Target, a bacterial short-chain dehydrogenase: MDQCIVVTGASNGIGRAIANLFCEKNFPVVGIDLVAPKGKAKFQFMKADVSNKHELAKIGIAINAKNHSVLAVINNAAVQVEKGILETTEEEWDRVLSVNLKAIMLTTQSFFPFLKSGSSIVNLSSVHARATSKGMAAYVASKGAISALTRAMALELGEYGIRVNAINPGAVDTAMLQKGLARNASPGQALKKLQSSSPLNKLGSPNDIANLALFLVDPELAGNITGQEFYCDGGVTAKLASE

Starting binder, a 94-residue minibinder: SFEKKKVAELMKQLKKEFKILKANFDNVDKSEFNYFIVSLEAVMKAFKKDDEDDETKEEMKELLRDIYDFINDNKNFKDLSKDILEELKEILND

Modelled complex:
Amino acid sequence: MDQCIVVTGASNGIGRAIANLFCEKNFPVVGIDLVAPKGKAKFQFMKADVSNKHELAKIGIAINAKNHSVLAVINNAAVQVEKGILETTEEEWDRVLSVNLKAIMLTTQSFFPFLKSGSSIVNLSSVHARATSKGMAAYVASKGAISALTRAMALELGEYGIRVNAINPGAVDTAMLQKGLARNASPGQALKKLQSSSPLNKLGSPNDIANLALFLVDPELAGNITGQEFYCDGGVTAKLASE
Amino acid sequence: SFEKKKVAELMKQLKKEFKILKANFDNVDKSEFNYFIVSLEAVMKAFKKDDEDDETKEEMKELLRDIYDFINDNKNFKDLSKDILEELKEILND
Repeated sequence: MDQCIVVTGASNGIGRAIANLFCEKNFPVVGIDLVAPKGKAKFQFMKADVSNKHELAKIGIAINAKNHSVLAVINNAAVQVEKGILETTEEEWDRVLSVNLKAIMLTTQSFFPFLKSGSSIVNLSSVHARATSKGMAAYVASKGAISALTRAMALELGEYGIRVNAINPGAVDTAMLQKGLARNASPGQALKKLQSSSPLNKLGSPNDIANLALFLVDPELAGNITGQEFYCDGGVTAKLASE
Repeated sequence: SFEKKKVAELMKQLKKEFKILKANFDNVDKSEFNYFIVSLEAVMKAFKKDDEDDETKEEMKELLRDIYDFINDNKNFKDLSKDILEELKEILND
């Protein structure tokens, strides 16, 4: 019986890097997204809204038809709304929470039949779960909640031998980041500011996150690691704010 | 054991999905039925592994029999679940 990896938000950015790395390690990969990946994907792409349990059930049917088990679920799908608390609409708030947070519950419920002892779940959180900035209230709330949910899931799923951890990226060089920089009045200065906020003086790469996910998924390497958050942010959150 | 706890949870999930299916049998859409099918096949696979004690295996067989009888007696589901009905029949007649 082959073990597959399920990655949400797999068509671009961090999710695509994770999906590609597992393909390079010879795992079957099911990549879930609303938008098809550009170019030739190495993983099996399946279109679904992760906040819709019935669309996830169709993914379950496909996994079952291949007689696969699931070694890991990587919950990476997310949306960001660049609005403060006074400007965020109920619709935007609900959409952010549904995609970023509720979907973790839905993928867990939908794919639990395929999880085994030694399987794991990796939730993509953010540095915004610990330290944040203005203008992203719904997103920040969702990422803080993912950190808390990770602990709850680890306690509950541990009795099945399933580990649950979070990865908290900082600024990672993705299309999402580039779109945010392009909206800044001074994109070049904004980029330098992001780079200099890290002791390593650079943006993270999607592959930095993918390598950490690969480690956390491996029950031989990370078998005693569950309920934890791993900041992969170039040291940004290790710094006192006054400095 | 982890496996014994996993089977117990799978049984619980299938019982829940079967109850929902019975309560809505006139109005079940295909997407809701797919969720039930995944749960059913998970329990069928666990039964075929034959790793459980006799009491647990009997409980699984009773649930699978109840599901078989319900689907087989209900024309709405027979065409949607033909392959699974055949697999259930094999399990129940073994």

The binder's first two helices lie across a target surface made of a helical stretch from H54 to N64, a segment from Q109 to S117, and the nearby E159 and Y160. All structures and outcomes here come from computation, so treat them as plausible but untested predictions. Each round edits the template, meaning the best design so far, and is judged against it. Edits always refer to the binder.

Problem 1. In binder helix 1, K6 packs on target F112 and P113 and hydrogen-bonds to the L115 backbone. In helix 2, V38 sits against target G60, I61, P113 and F114. Where is K6N+V38I predicted to land relative to the template?

Solution. Far below it, with no reliable binding pose. Asparagine may be too short to reach the backbone, or isoleucine may crowd a snug site, but the round cannot separate the two.

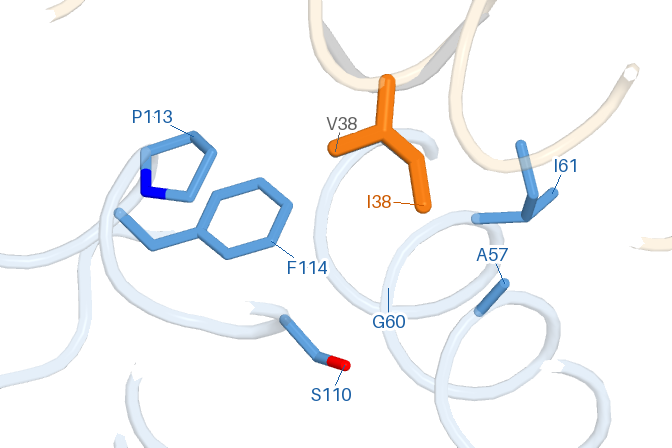
V38I overlaid on the template's pose near target G60, I61, P113 and F114, with the old side chain gray, the new one orange and target residues blue. In every panel, a dashed line is a polar contact in that particular model; the description keeps to bonds found in a majority of the models.

Problem 2. Binder Y35, in helix 2, rests on target A57 and S110. Classify Y35L as predicted to enhance affinity, reduce it or be neutral.

Solution. Neutral. Leucine lies against target K53, H54 and A57. Nearby, binder A42 gains contact with P113, while binder V38 loses it and Q13 leaves F112. The aromatic ring appears dispensable, and Y35 stays.

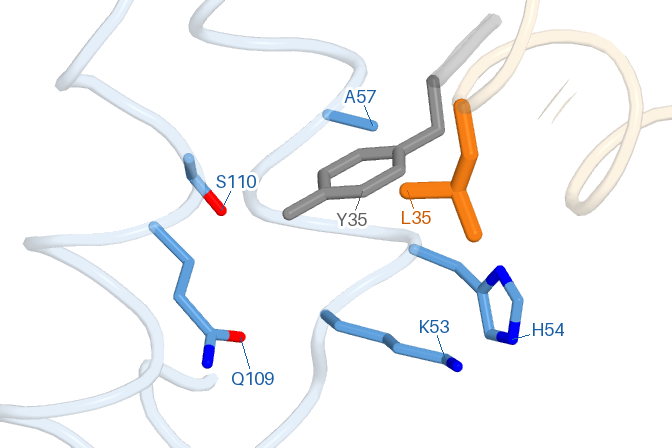
Y35L beside target K53, H54, A57 and S110.

Problem 3. Binder K6 touches target F112, P113 and L115, whereas L80, in helix 4, has no lasting target contact. Up, down or flat: how does K6H+L80I affect modelled binding?

Solution. Flat. Histidine packs on F112 and hydrogen-bonds to the backbones of F112 and L115, apparently taking over lysine's job. I80 remains off the interface. Neither edit is kept.

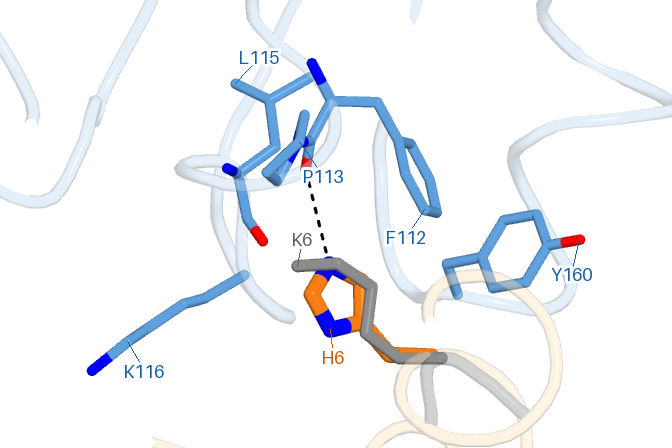
K6H beside target F112, P113 and L115.

Problem 4. Binder E9, in helix 1, packs on target F112 and Y160 and hydrogen-bonds to Y160. What is E9N likely to do to binding?

Solution. Likely diminish it. Asparagine keeps the same partners and the hydrogen bond, though binder Q13 loses F112. The contacts explain little, but a shorter side chain may cover the aromatic rings less well.

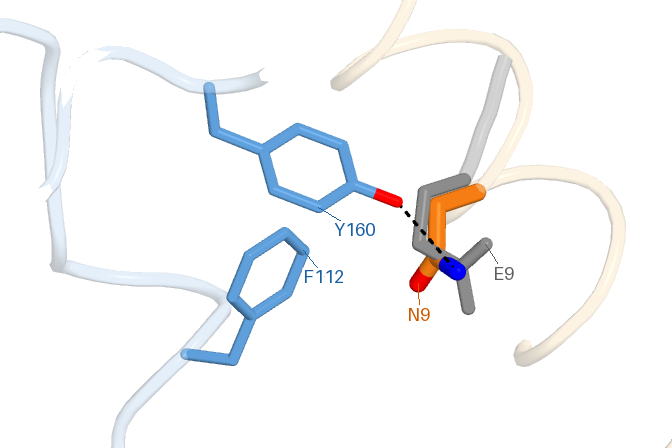
E9N beside target F112 and Y160.

Problem 5. In binder helix 2, E32 has no persistent target contact, and Y35 rests on target A57 and S110. Where is E32K+Y35K expected to land relative to the template?

Solution. Far below it, and the model finds no convincing pose. Both edits add positive charge near target K53, so repulsion is a plausible cause, although neither is tested alone.

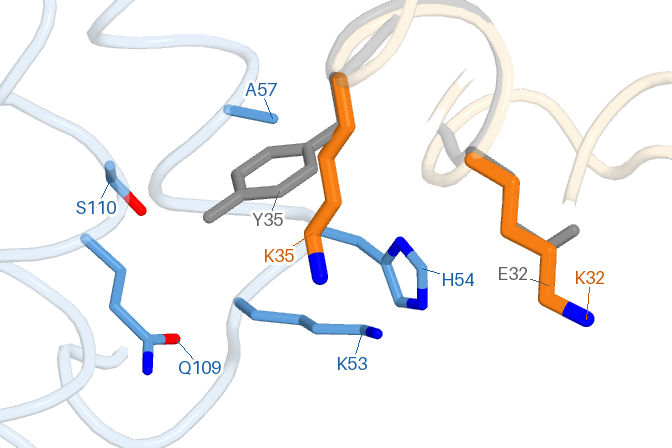
E32K+Y35K overlaid on the template's pose near target K53, H54, A57 and S110.

Problem 6. Binder Q13, in helix 1, leans on target F112. Is Q13M predicted to be affinity-enhancing, affinity-reducing or neutral?

Solution. Affinity-enhancing. Methionine packs on both F112 and P113. Its flexible, nonpolar side chain probably suits these hydrophobic rings better than a polar amide does. Q13M enters the template.

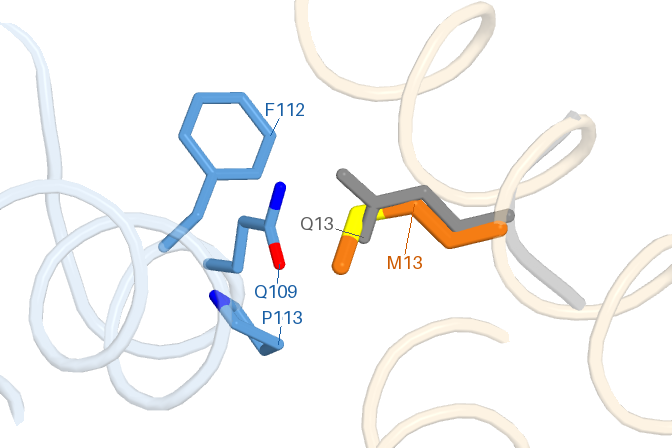
Q13M beside target F112 and P113.

Problem 7. Binder E9 contacts target F112 and Y160, and K45, in helix 2, hydrogen-bonds to target N64 and N67. Up, down or flat: what does E9Q+K45E do to predicted binding?

Solution. Sharply down, leaving no dependable pose. Glutamine preserves the length of E9, while K45E reverses a charge and replaces a long hydrogen-bond donor with an acceptor. That makes K45E the likelier cause, without proving it.

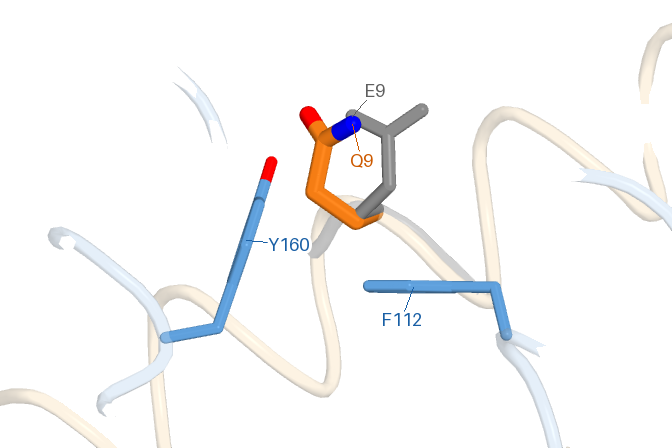
E9Q overlaid on the template's pose near target F112 and Y160.

Problem 8. In binder helix 2, N34 packs on target A57 and I61, and K45 bonds to target N64 and N67. What is N34R+K45W likely to do to binding?

Solution. Likely diminish it greatly. Arginine keeps A57 and I61 but brings its positive charge close to target K58. Tryptophan gives up the hydrogen bonds and rests on target M1, and binder I37 loses I61. Repulsion and lost bonds may both contribute.

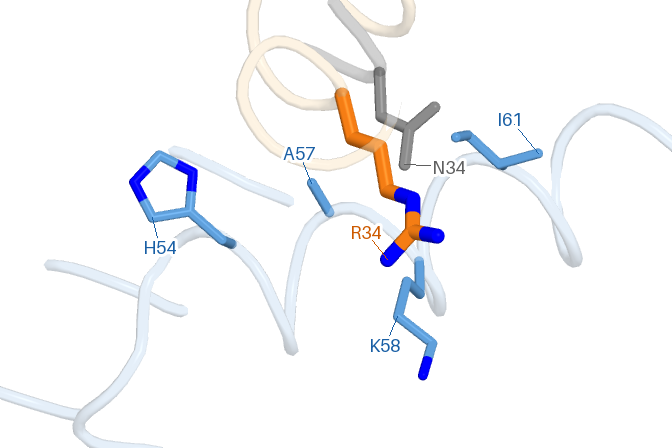
N34R beside target A57, K58 and I61.

Problem 9. Binder F2, at the start of helix 1, packs on target S117, E159, Y160 and G161. S39, in helix 2, has no regular target partner. Where does the prediction place F2H+S39L relative to the template?

Solution. Above it. Histidine keeps those partners and adds a hydrogen bond to S117, while leucine just grazes P113. Binder A42 gains packing on P113, M13 loses it, and E41 no longer packs on target N64. A polar ring may suit the fairly polar surface around S117, though the credit belongs to the pair. Both edits join the template.

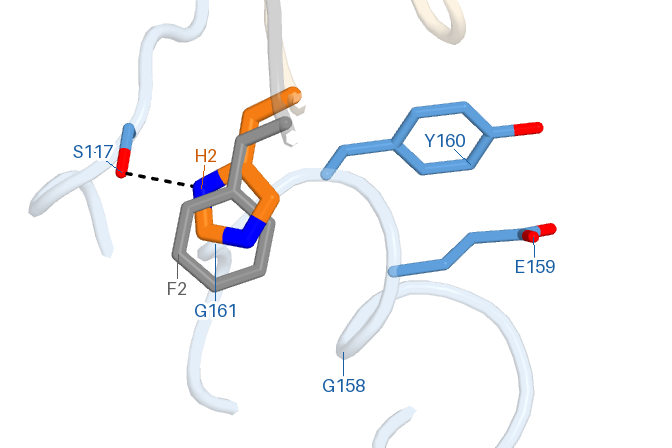
F2H beside target S117, E159, Y160 and G161.

Problem 10. Binder E17, in helix 1, brushes target K53, and I37, in helix 2, lightly touches target I61. Classify the expected effect of E17Q+I37V on affinity: enhancing, reducing or neutral?

Solution. Reducing. Q17 loses touch with the target, while V37 packs on I61. Other contacts shift: binder E32 trades packing on H54 for a salt bridge to K53, and Y35 leaves K53 and bonds to the Q109 backbone. Removing a negative charge near K53 may hurt, but the mixed changes give no clear explanation.

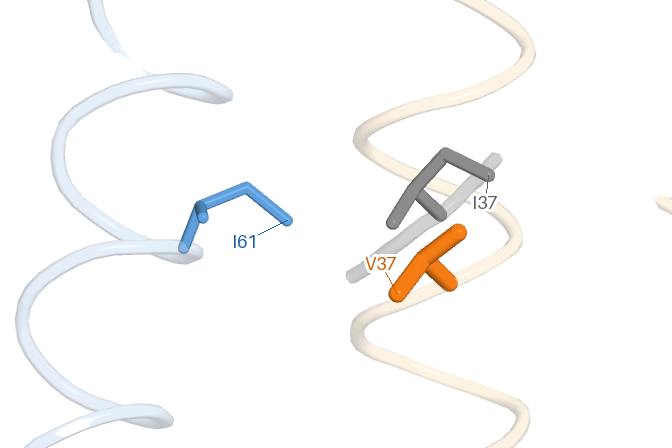
I37V beside target I61.

Problem 11. Binder L10, in helix 1, packs on target F112 and P113, and Y35 now lies against target K53 and Q109. Up, down or flat: how does L10M+Y35Q affect computed binding?

Solution. Flat. Methionine covers the same rings, and glutamine packs on target S110 and hydrogen-bonds to its backbone. Each seems an adequate substitute, but the template is unchanged.

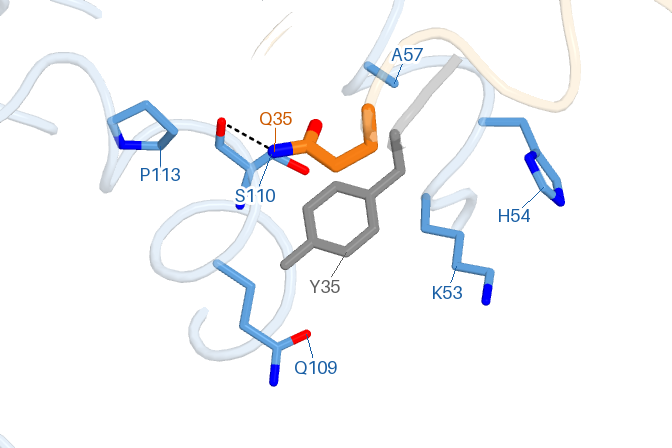
Y35Q beside target K53, Q109 and S110.

Problem 12. Binder K6 packs on target F112 and P113 and bonds to the backbones of P113 and L115. In helix 2, E32 touches target H54 and bonds to it through the backbone, E41 bonds to target N64, and K49 sits near target K116. What is K6H+E32D+E41S+K49E likely to do to binding?

Solution. Likely enhance it. H6 keeps the packing and bonds to the backbones of F112 and L115. D32 hydrogen-bonds to H54, S41 retains the bond to N64, and E49 makes no lasting contact. Relief of the repulsion with K116 may help, and K6H brought no gain in round 3, but no edit is isolated. All four are carried forward.

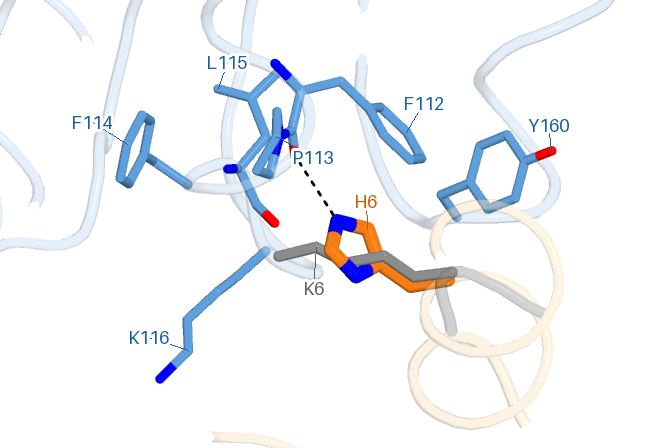
K6H beside target F112, P113 and L115.

Problem 13. Binder E9 still packs on target F112 and Y160 and bonds to Y160, while I91, in helix 4, has no stable target contact. Where is E9M+I91V predicted to land relative to the template?

Solution. On par. Methionine loses the hydrogen bond but packs on both rings, and V91 stays off the interface. Together with E9N, this suggests that reach matters more here than charge or hydrogen bonding. Neither edit is adopted.

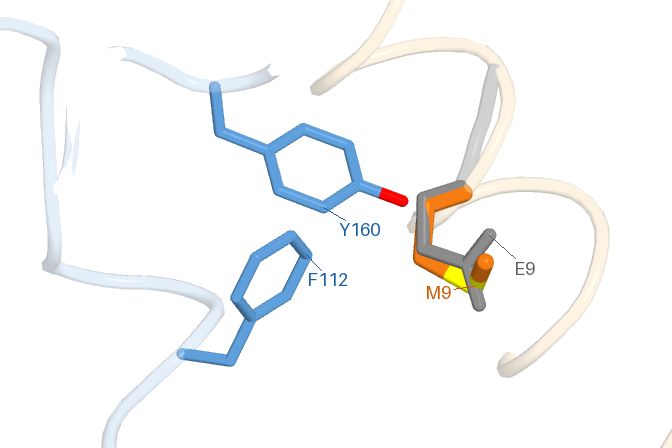
E9M beside target F112 and Y160.

Problem 14. Binder E9 contacts target F112 and Y160, and Y35 now packs on target Q109 and bonds to its backbone. Is E9M+Y35M modelled as affinity-enhancing, affinity-reducing or neutral?

Solution. Neutral. M9 again packs on both rings, M35 settles on target S110 and P113, and binder L39 gains packing on P113. Nonpolar contact may offset the lost hydrogen bonds. The template stands.

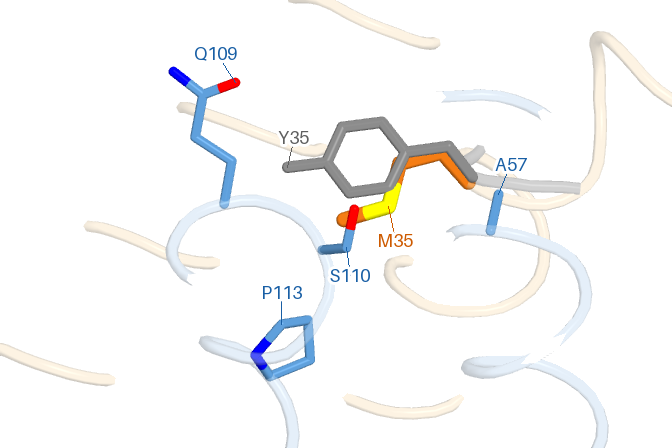
Y35M beside target Q109, S110 and P113.

Problem 15. Binder S31, in helix 2, initially touched target H54 but has no consistent contact in this template. Up, down or flat: how does S31G affect predicted binding?

Solution. Flat. Glycine only skims target H54 and A57, and binder D29 gains a hydrogen bond to H54. Serine probably contributes little at this edge, and the edit is not kept.

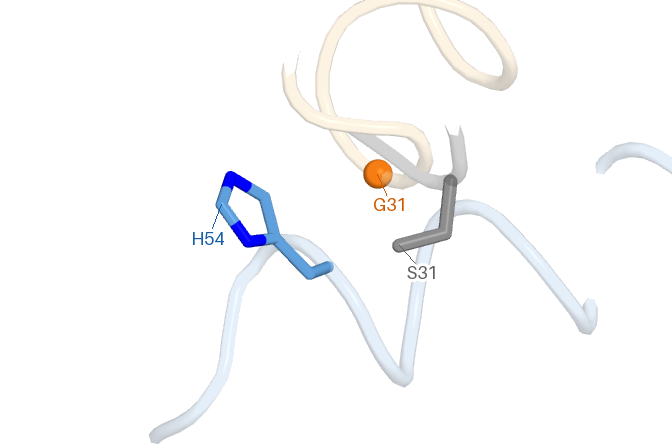
S31G beside target H54.

The best design is the template from round 12, carrying F2H+K6H+Q13M+E32D+S39L+E41S+K49E. It is predicted to bind far better than the starting binder, with a confidently modelled interface.

Final binder: SHEKKHVAELMKMLKKEFKILKANFDNVDKSDFNYFIVLLSAVMKAFKEDDEDDETKEEMKELLRDIYDFINDNKNFKDLSKDILEELKEILND

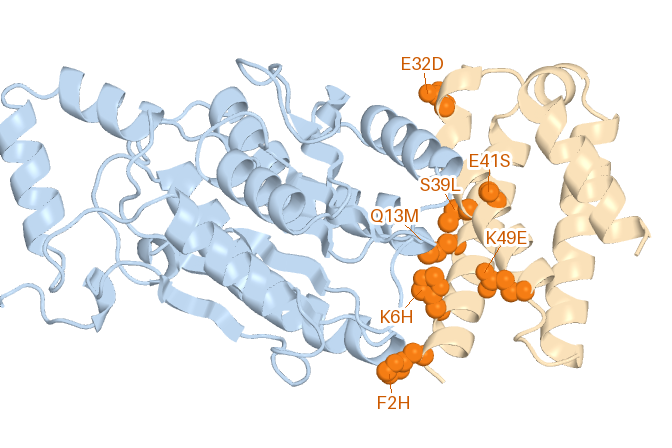
The whole final complex, with the target pale blue, the binder pale orange and side chains that differ from the start as orange spheres.

The predictions favor a binder that covers target F112 and P113 with nonpolar side chains: leucine or methionine at binder position 10, methionine at 13, and valine at 38, which also reaches I61 and F114. Position 9 prefers a long side chain, glutamate or methionine, across F112 and Y160. Position 6 suits lysine or histidine, each able to bond to the target backbone.

Around this core, the favored design places polar groups: binder H2 at target S117, D32 at H54, S41 at N64, and K45 at N64 and N67. Position 35 is permissive, accepting tyrosine, leucine, glutamine or methionine.

The predictions discourage shortening position 9 to asparagine. On evidence from combined edits only, they also argue against replacing K45, pairing N6 with I38, pairing Q17 with V37, and placing positive charge near target K53, K58 or K116.